The target is a TetR family transcriptional regulator from Actinomycetes.

Target sequence: MAEAATSRQRPGRPARINRERIVEAALSAGNLDTLTMRELAARLGVTHGALYRWVKDRDQLLDLVSEVIVKRILPPDGPPGQDWRPWLARVGWAMHDQFLAVPGYATRTARPHRHTSHSFGRLRHEVVTAFTNAGVGPGLAEQSWYIFITSVVSWLAAQENPLDLGHGAPRFELFLDTLLRGLPAREPGVDRP

Starting minibinder sequence: SSSSASNSRELEKLLRRFRRLFKEDYREVMEDAEDEEEAEEFKRRFLKDQFDEWGERFRALGLSREEIRELIRLAKEEAEAEQ

Predicted structure:
């Protein structure tokens, strides 16, 4: 007996895939760090080939997701004129909340990847501007950005994948307060000790 | 030891799963391509995805990067030979 043919997709259904649907599927996945292109295609109801027309690889996927995440992080009024510390505290807490709301995102963002965080370019610009508005020289403002972003991303990845370093739960508020007290970067007073 | 035998059994299971999924997925990707240029691009993207996805699993079971690269090359040749 011949088996019944598998039906095609329903007639009249519109194109299922666009960048918004791709990001939505990735944000709703169980773990963005382990999400494969096969799994993403399955979640979107498309074939691998159809997906490759929209997203080249997992690094580009990360960049698309990061564009959405950074928009959620940035305060709408832009960087402050002089008082950068409370503004950057808000940014740090927004990063905490937004990164940890997407399982695997902090972990994936902390890994090396080919795409230099283009999506993070807007965030970098506003943080650097907050420091330069406060009178920090451009070079040290860039260093202050680097210290801020690598510290926060690394902390959140470790919070997502805890290291066995003791019994106490890590406290982001203590970390962020400590970090902000050390900024902006300054030239050291002496050579290495 | 039973630990050594267990690893060999796990590796064999992972290899069988890899070869089956690779073949099914490779065929699907190649069938989606509309012309030769797109087929070559999809192939490159797919092979990179396979190395990224499976490389960590196979390295956890003791395979070198060169051995993993060879597994992928052989899987590709097997898939092409069937079609």
């Amino acid at each position: 007996m011949a088996e019944a043919a598998t039906s095609r997709q329903r007639p009249g259904r519109p194109a299922r895939i666009n960048r918004e649907r791709i990001v939505e599927a990735a944000l709703s996945a169980g773990n963005l760090d382990t999400l494969t292109m096969r799994e993403l295609a399955a979640r979107l109801g498309v074939t691998h080939g159809a997906l490759y027309r929209w997203v080249k690889d997992r690094d580009q996927l990360l960049d698309l997701v990061s564009e959405v995440i950074v928009k959620r992080i940035l305060p709408p009024d832009g960087p402050p004129g002089q008082d950068w510390r409370p503004w950057l505290a808000r940014v740090g807490w927004a990063m905490h909340d937004q990164f940890l709301a997407v399982p695997g995102y902090a972990t994936r963002t902390a890994r090396p990847h080919r795409h230099t965080s283009h999506s993070f370019g807007r965030l970098r610009h506003e943080v650097v501007t907050a420091f330069t508005n406060a009178g920090v020289g451009p070079g040290l403002a860039e260093q202050s950005w680097y210290i801020f972003i690598t510290s926060v991303v690394s902390w959140l990845a470790a919070q997502e994948n805890p290291l066995d370093l003791g019994h106490g739960a890590p406290r982001f508020e203590l970390f962020l307060d400590t970090l902000l007290r050390g900024l902006p970067a300054r030239e050291p007073g002496v050579d290495r000790p | 030891s039973s630990s050594s035998a267990s690893n060999s059994r796990e590796l064999e299971k992972l290899l069988r799963r890899f070869r089956r999924l690779f073949k099914e997925d490779y065929r699907e990707v190649m069938e989606d391509a509309e012309d030769e240029e797109e087929a070559e691009e999809f192939k490159r993207r797919f092979l990179k995805d396979q190395f990224d996805e499976w490389g960590e699993r196979f390295r956890a079971l003791g395979l070198s990067r060169e051995e993993i690269r060879e597994l992928i090359r052989l899987a590709k040749e097997e898939a092409e030979a069937e079609q």

All structures and outcomes here are computed rather than measured, so real binding may differ.

Does swapping R to K at position 17 of the binder damage the interface? No, binding is predicted to hold. Neither side chain makes lasting contact with the target from this spot in helix 1. The starting design remains the running best.

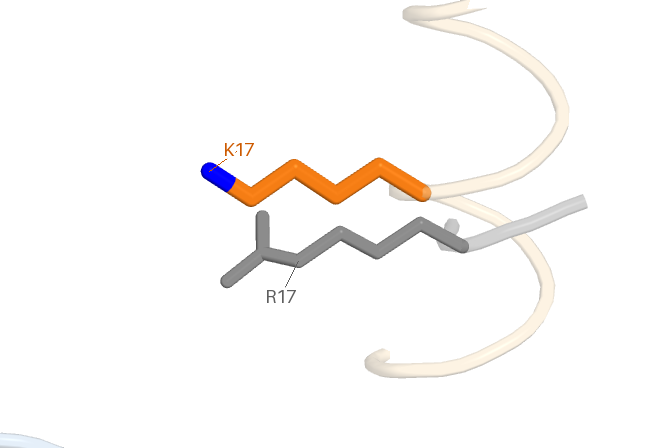
R to K at position 17, old side chain gray and new orange, with no target residues (otherwise blue) close enough to draw. Dashes in these pictures mark polar contacts in a single prediction; only those that persist from model to model count as bonds in the text.

Do D to Y at position 25, E to L at 28 and Q to W at 50 help or harm? They harm predicted binding greatly, leaving no reliable docked position. Losing binder D25's salt bridge to target R38 may contribute, though no swap is isolated.

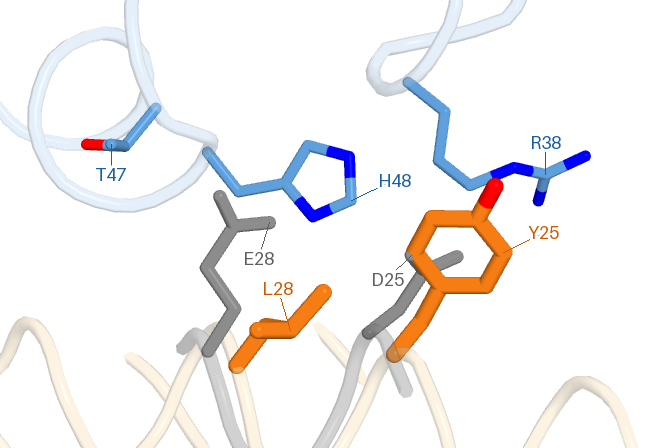
D to Y at 25 and E to L at 28, with target R38, T47 and H48.

What is expected from D to N at position 32, R to I at 45 and F to Q at 46? Much weaker predicted binding. Originally, binder D32 hydrogen-bonds to target T47 and G49, while binder R45 and F46 lie against target Y52. The new design cannot be placed confidently, so the cause is unclear.

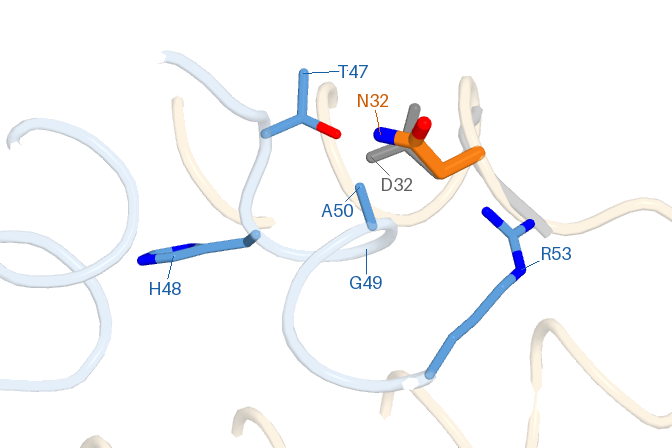
D to N at 32, overlaid on the earlier pose near target T47, G49 and R53.

Relative to the running best, would V to L at position 29 be expected to raise or lower binding? Neither, most likely. Both hydrophobic side chains rest against target H48 and Y52, suggesting room for either, while neighboring contacts shift. The swap is not kept.

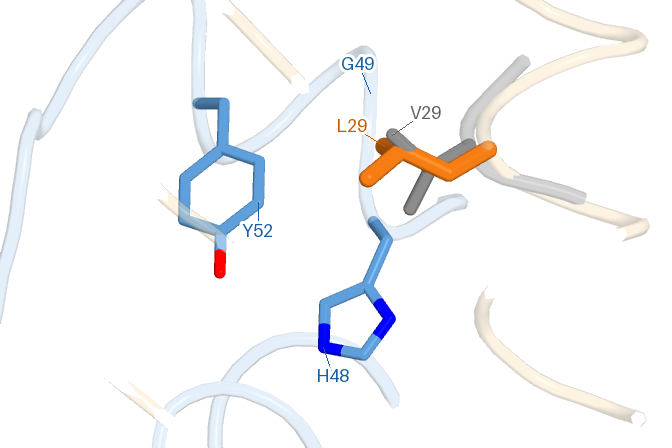
V to L at 29, with target H48, G49 and Y52.

Is the interface damaged by V to L at position 29, K to F at 43 and Q to E at 50? Yes, predicted binding suffers badly, and no convincing complex forms. Binder L29 is tolerated alone, which points to the other swaps or the combination. Binder K43 and Q50 have no stable target contacts to explain this.

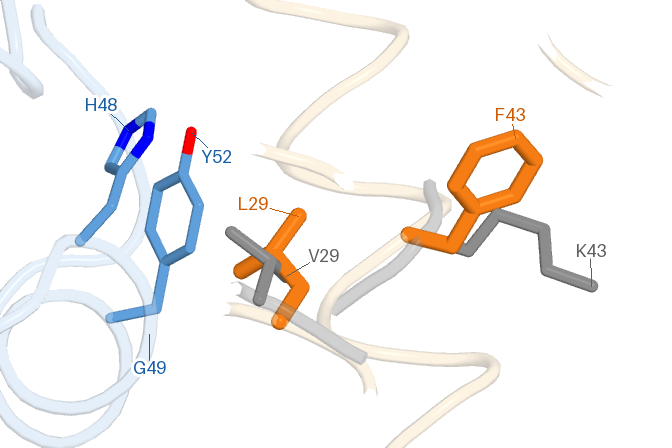
V to L at 29 and K to F at 43, with target H48, G49 and Y52.

Does R to I at position 45 help or harm? It helps predicted binding, and this design becomes the running best. In helix 2, isoleucine gives up a hydrogen bond to the target Y52 backbone but still packs against target Y52 and K56. Binder E41 gains a salt bridge to target K56, and binder E28 a hydrogen bond to target H48. Removing a positive charge beside the target lysine plausibly helps.

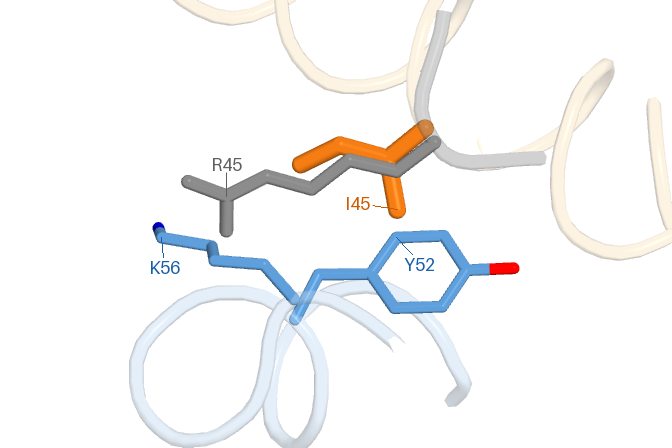
R to I at 45, with target Y52 and K56.

What outcome is expected from E to Y at position 28? Greatly diminished binding, by prediction. Binder E28 touches target T47 and hydrogen-bonds to target H48, whereas the tyrosine finds no steady partner, perhaps because its ring fits poorly. Binder D49 also loses its hydrogen bond to target Y52.

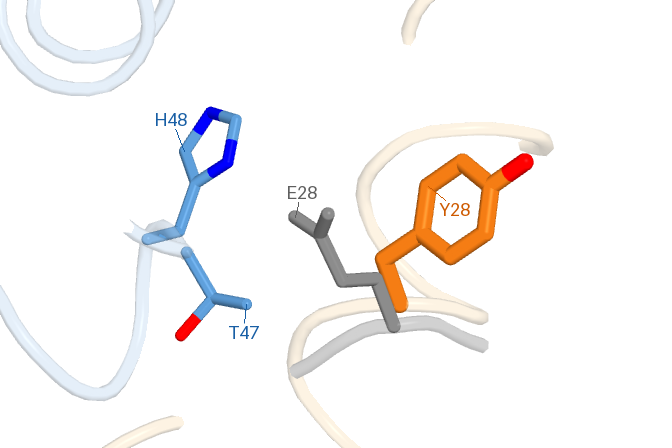
E to Y at 28, with target T47 and H48.

Would D to G at position 25, E to D at 28 and E to R at 38 be expected to raise or lower binding? Lower it sharply, most likely, with no dependable pose. The swaps remove the acids that pair with target R38 and R53, and glycine may also loosen helix 1.

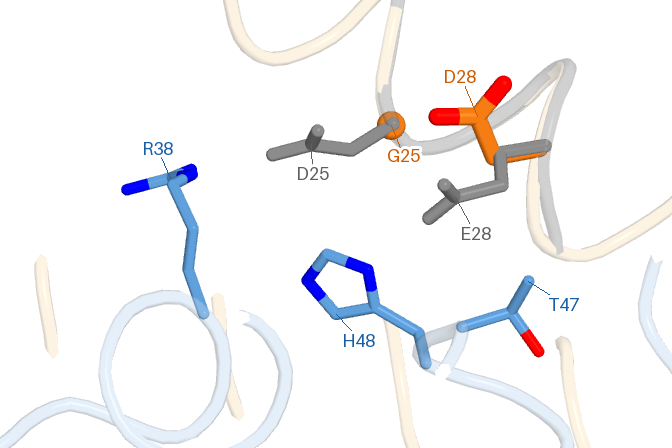
D to G at 25 and E to D at 28, overlaid on the earlier pose near target R38, T47 and H48.

Do E to L at position 28, F to I at 42 and F to I at 46 damage the interface? Yes, binding is expected to suffer severely, and placement becomes uncertain. Both binder phenylalanines press against target Y52, which smaller isoleucines may cover poorly. Leucine also cannot keep the hydrogen bond to target H48.

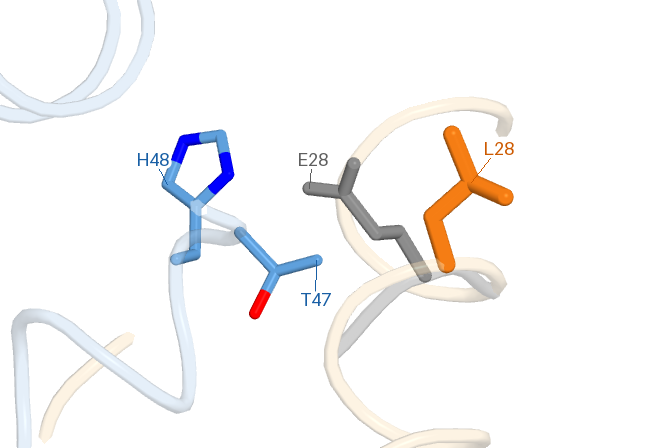
E to L at 28, overlaid on the earlier pose near target T47 and H48.

Does E to P at position 36 help or harm? Neither, really, by prediction, and the swap is dropped. Neither residue steadily touches the target. Proline often breaks helices but may be tolerated this early in helix 2.

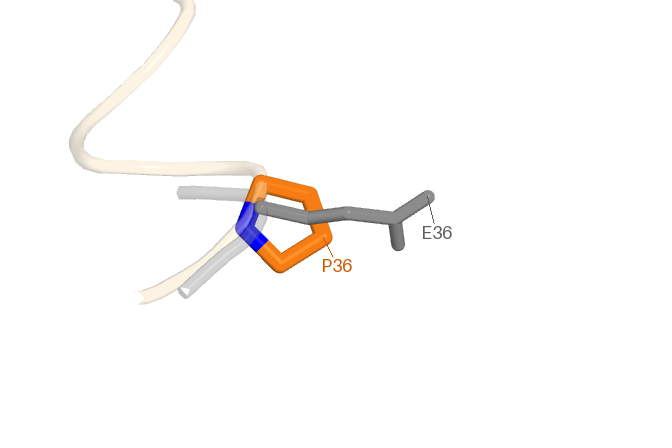
E to P at 36, with no target residue close enough to draw.

What should follow from D to Y at position 25, E to W at 34 and E to N at 41? Far weaker predicted binding, without a trustworthy pose. Binder positions 25 and 41 can no longer form salt bridges to target R38 and K56. That may matter more than replacing the binder's loop residue E34, which only grazes target R53.

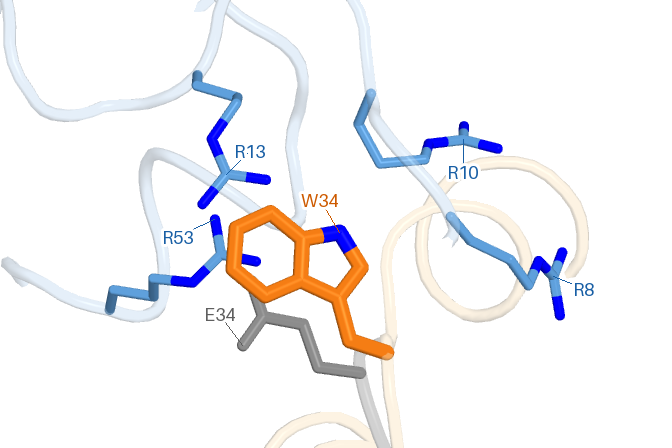
E to W at 34, with target R8, R10, R13 and R53.

Are E to Q at position 28, I to R at 45 and D to N at 49 predicted to raise or lower binding? Raise it, most likely, and all three enter the running best. Binder N49 keeps contact with target M37 and Y52, adding packing against target D57 and a hydrogen bond to the target K56 backbone. Unlike aspartate, its amide can donate hydrogen bonds. Binder R45 regains its bond to the target Y52 backbone, while binder Q28 touches target T47 but loses the bond to H48. No single swap can take the credit yet.

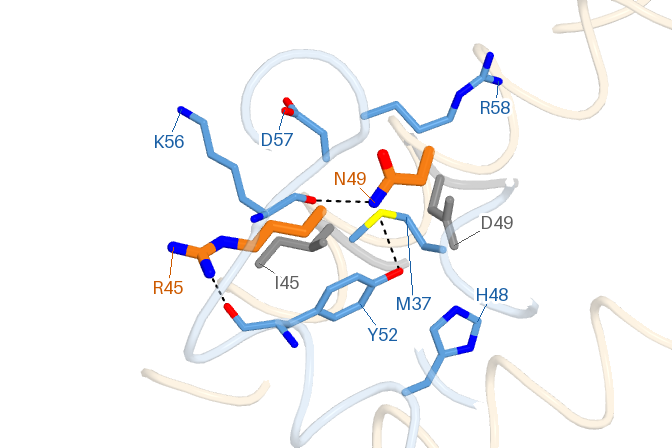
D to N at 49 and I to R at 45, with target M37, Y52, K56 and D57.

Does N to K at position 49 damage the interface? Yes, modelled binding suffers greatly, and the binder has no clear placement. Long, charged lysine probably cannot reproduce asparagine's close fit and hydrogen bonds among target M37, Y52, K56 and D57.

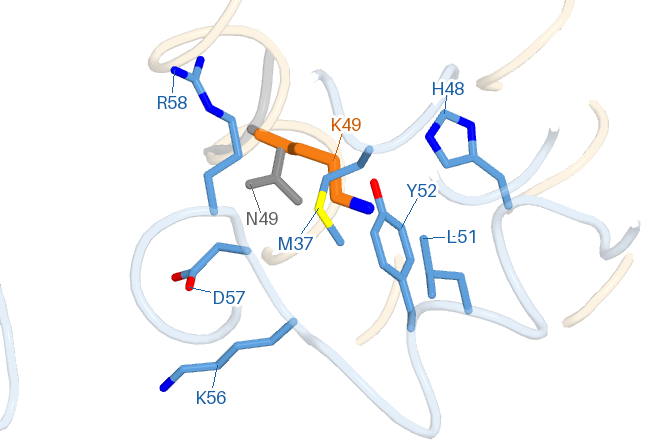
N to K at 49, overlaid on the earlier pose near target M37, Y52, K56 and D57.

Do E to K at position 34, R to I at 45 and E to Q at 56 help or harm? Together they help predicted binding, giving a new running best. Binder Q56 trades salt bridges with target R58 and R111 for hydrogen bonds to target D33 and R58, as an amide can partner both acid and base. With binder I45, the bridge from binder E41 to target K56 returns. Binder D52 gains a bridge to target R58, while position 34 loses one to target R53.

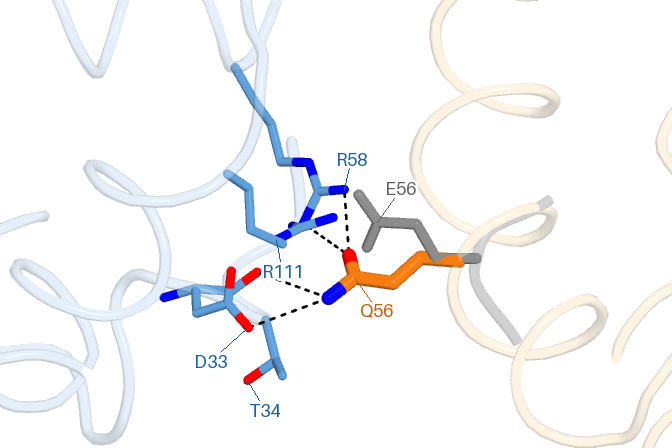
E to Q at 56, with target D33, T34, R58 and R111.

What is the expected outcome of E to T at position 53? Much poorer predicted binding. Threonine still touches target T36 and R58 but seems too short for glutamate's hydrogen bond to the target M37 backbone. Binder D52 and Q56 also lose their links to target R58 and D33, respectively.

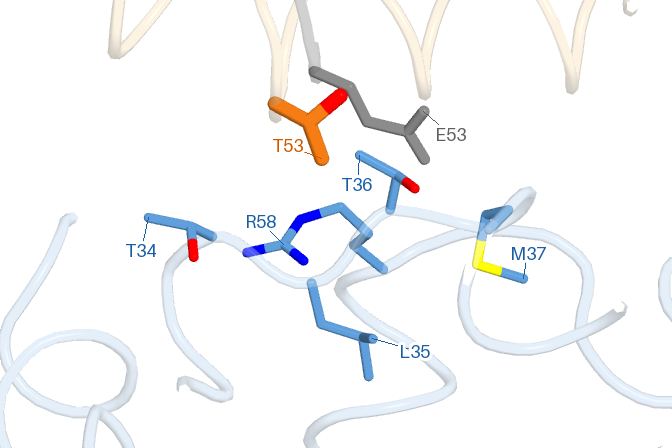
E to T at 53, with target T36, M37 and R58.

Would E to D at position 38, F to M at 42 and I to K at 45 be expected to raise or lower binding? Lower it greatly, most likely. Binder D38 keeps the salt bridge to target R53, but binder M42 loses the ring's packing against target Y52 and R53. Binder K45 puts positive charge beside target K56, whose bridge to binder E41 disappears. Either loss could contribute.

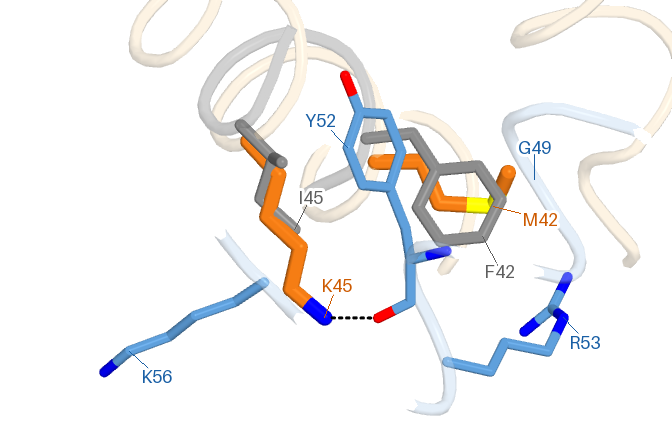
F to M at 42 and I to K at 45, with target G49, Y52, R53 and K56.

Is the interface damaged by N to D at position 49? Yes, binding is predicted to suffer heavily. Aspartate picks up contacts with target M37 and Y52 but loses those with the target K56 backbone and D57. Salt bridges from binder K48 and D52 vanish too. Repulsion from target D57 and the missing hydrogen-bond donor are plausible causes.

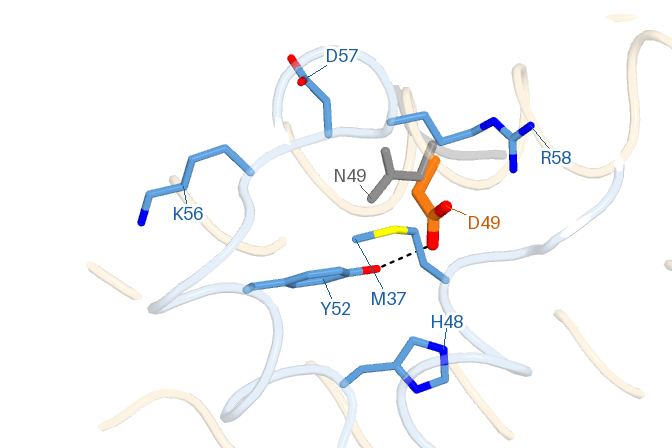
N to D at 49, with target M37, Y52, K56 and D57.

Do I to D at position 45, E to Y at 53 and Q to K at 56 help or harm? They harm predicted binding severely, and no credible complex emerges. Aspartate replaces a hydrophobic contact with target Y52, tyrosine replaces the acid bonded to the target M37 backbone, and lysine may repel target R58 and R111. Their effects cannot be separated.

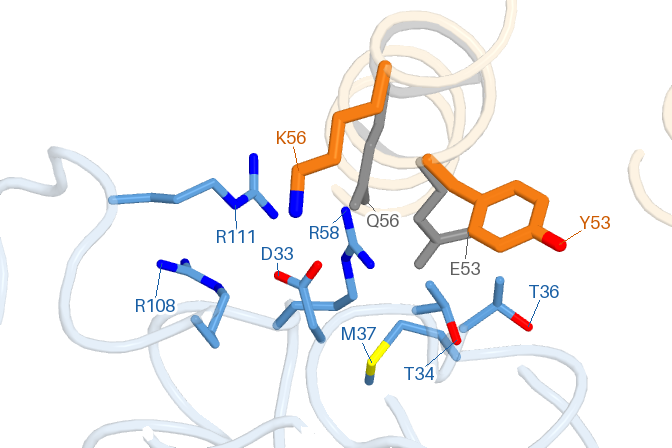
E to Y at 53 and Q to K at 56, overlaid on the earlier pose near target D33, M37, R58 and R111.

The overall best design, predicted to bind far better than the start, carries E to Q at 28, E to K at 34, R to I at 45, D to N at 49 and E to Q at 56.

Final sequence: SSSSASNSRELEKLLRRFRRLFKEDYRQVMEDAKDEEEAEEFKRIFLKNQFDEWGQRFRALGLSREEIRELIRLAKEEAEAEQ

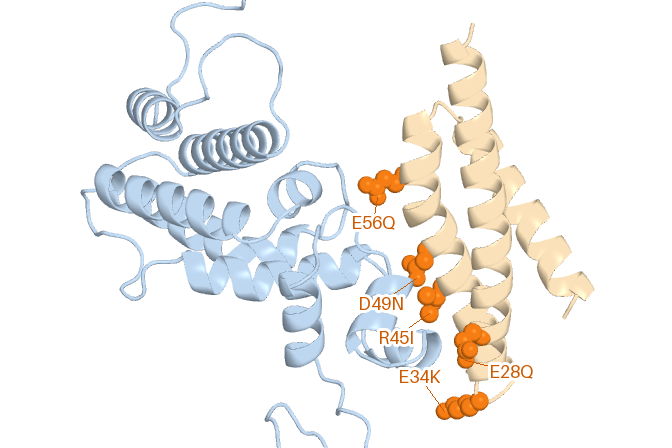
The final complex, target pale blue and binder pale orange, with side chains that differ from the start as orange spheres.

The predictions favor a hydrophobic patch around target Y52, made of binder V or L at 29, F at 42 and I at 45. Around it, binder acids meet the target's positive charges: E24 and D25 pair with target R38, E38 with target R53, E41 with target K56, and D52 with target R58. Binder K48 pairs with target D57, and binder D32 hydrogen-bonds to target T47 and G49.

Single swaps most clearly support binder I45, the neutral amide N49 and the long acid E53. Support for binder F42 and Q56 rests on contacts and combined swaps. The models disfavor tyrosine at 28, aspartate or lysine at 49, threonine at 53, and combinations that strip the aromatic packing or the acid at 25.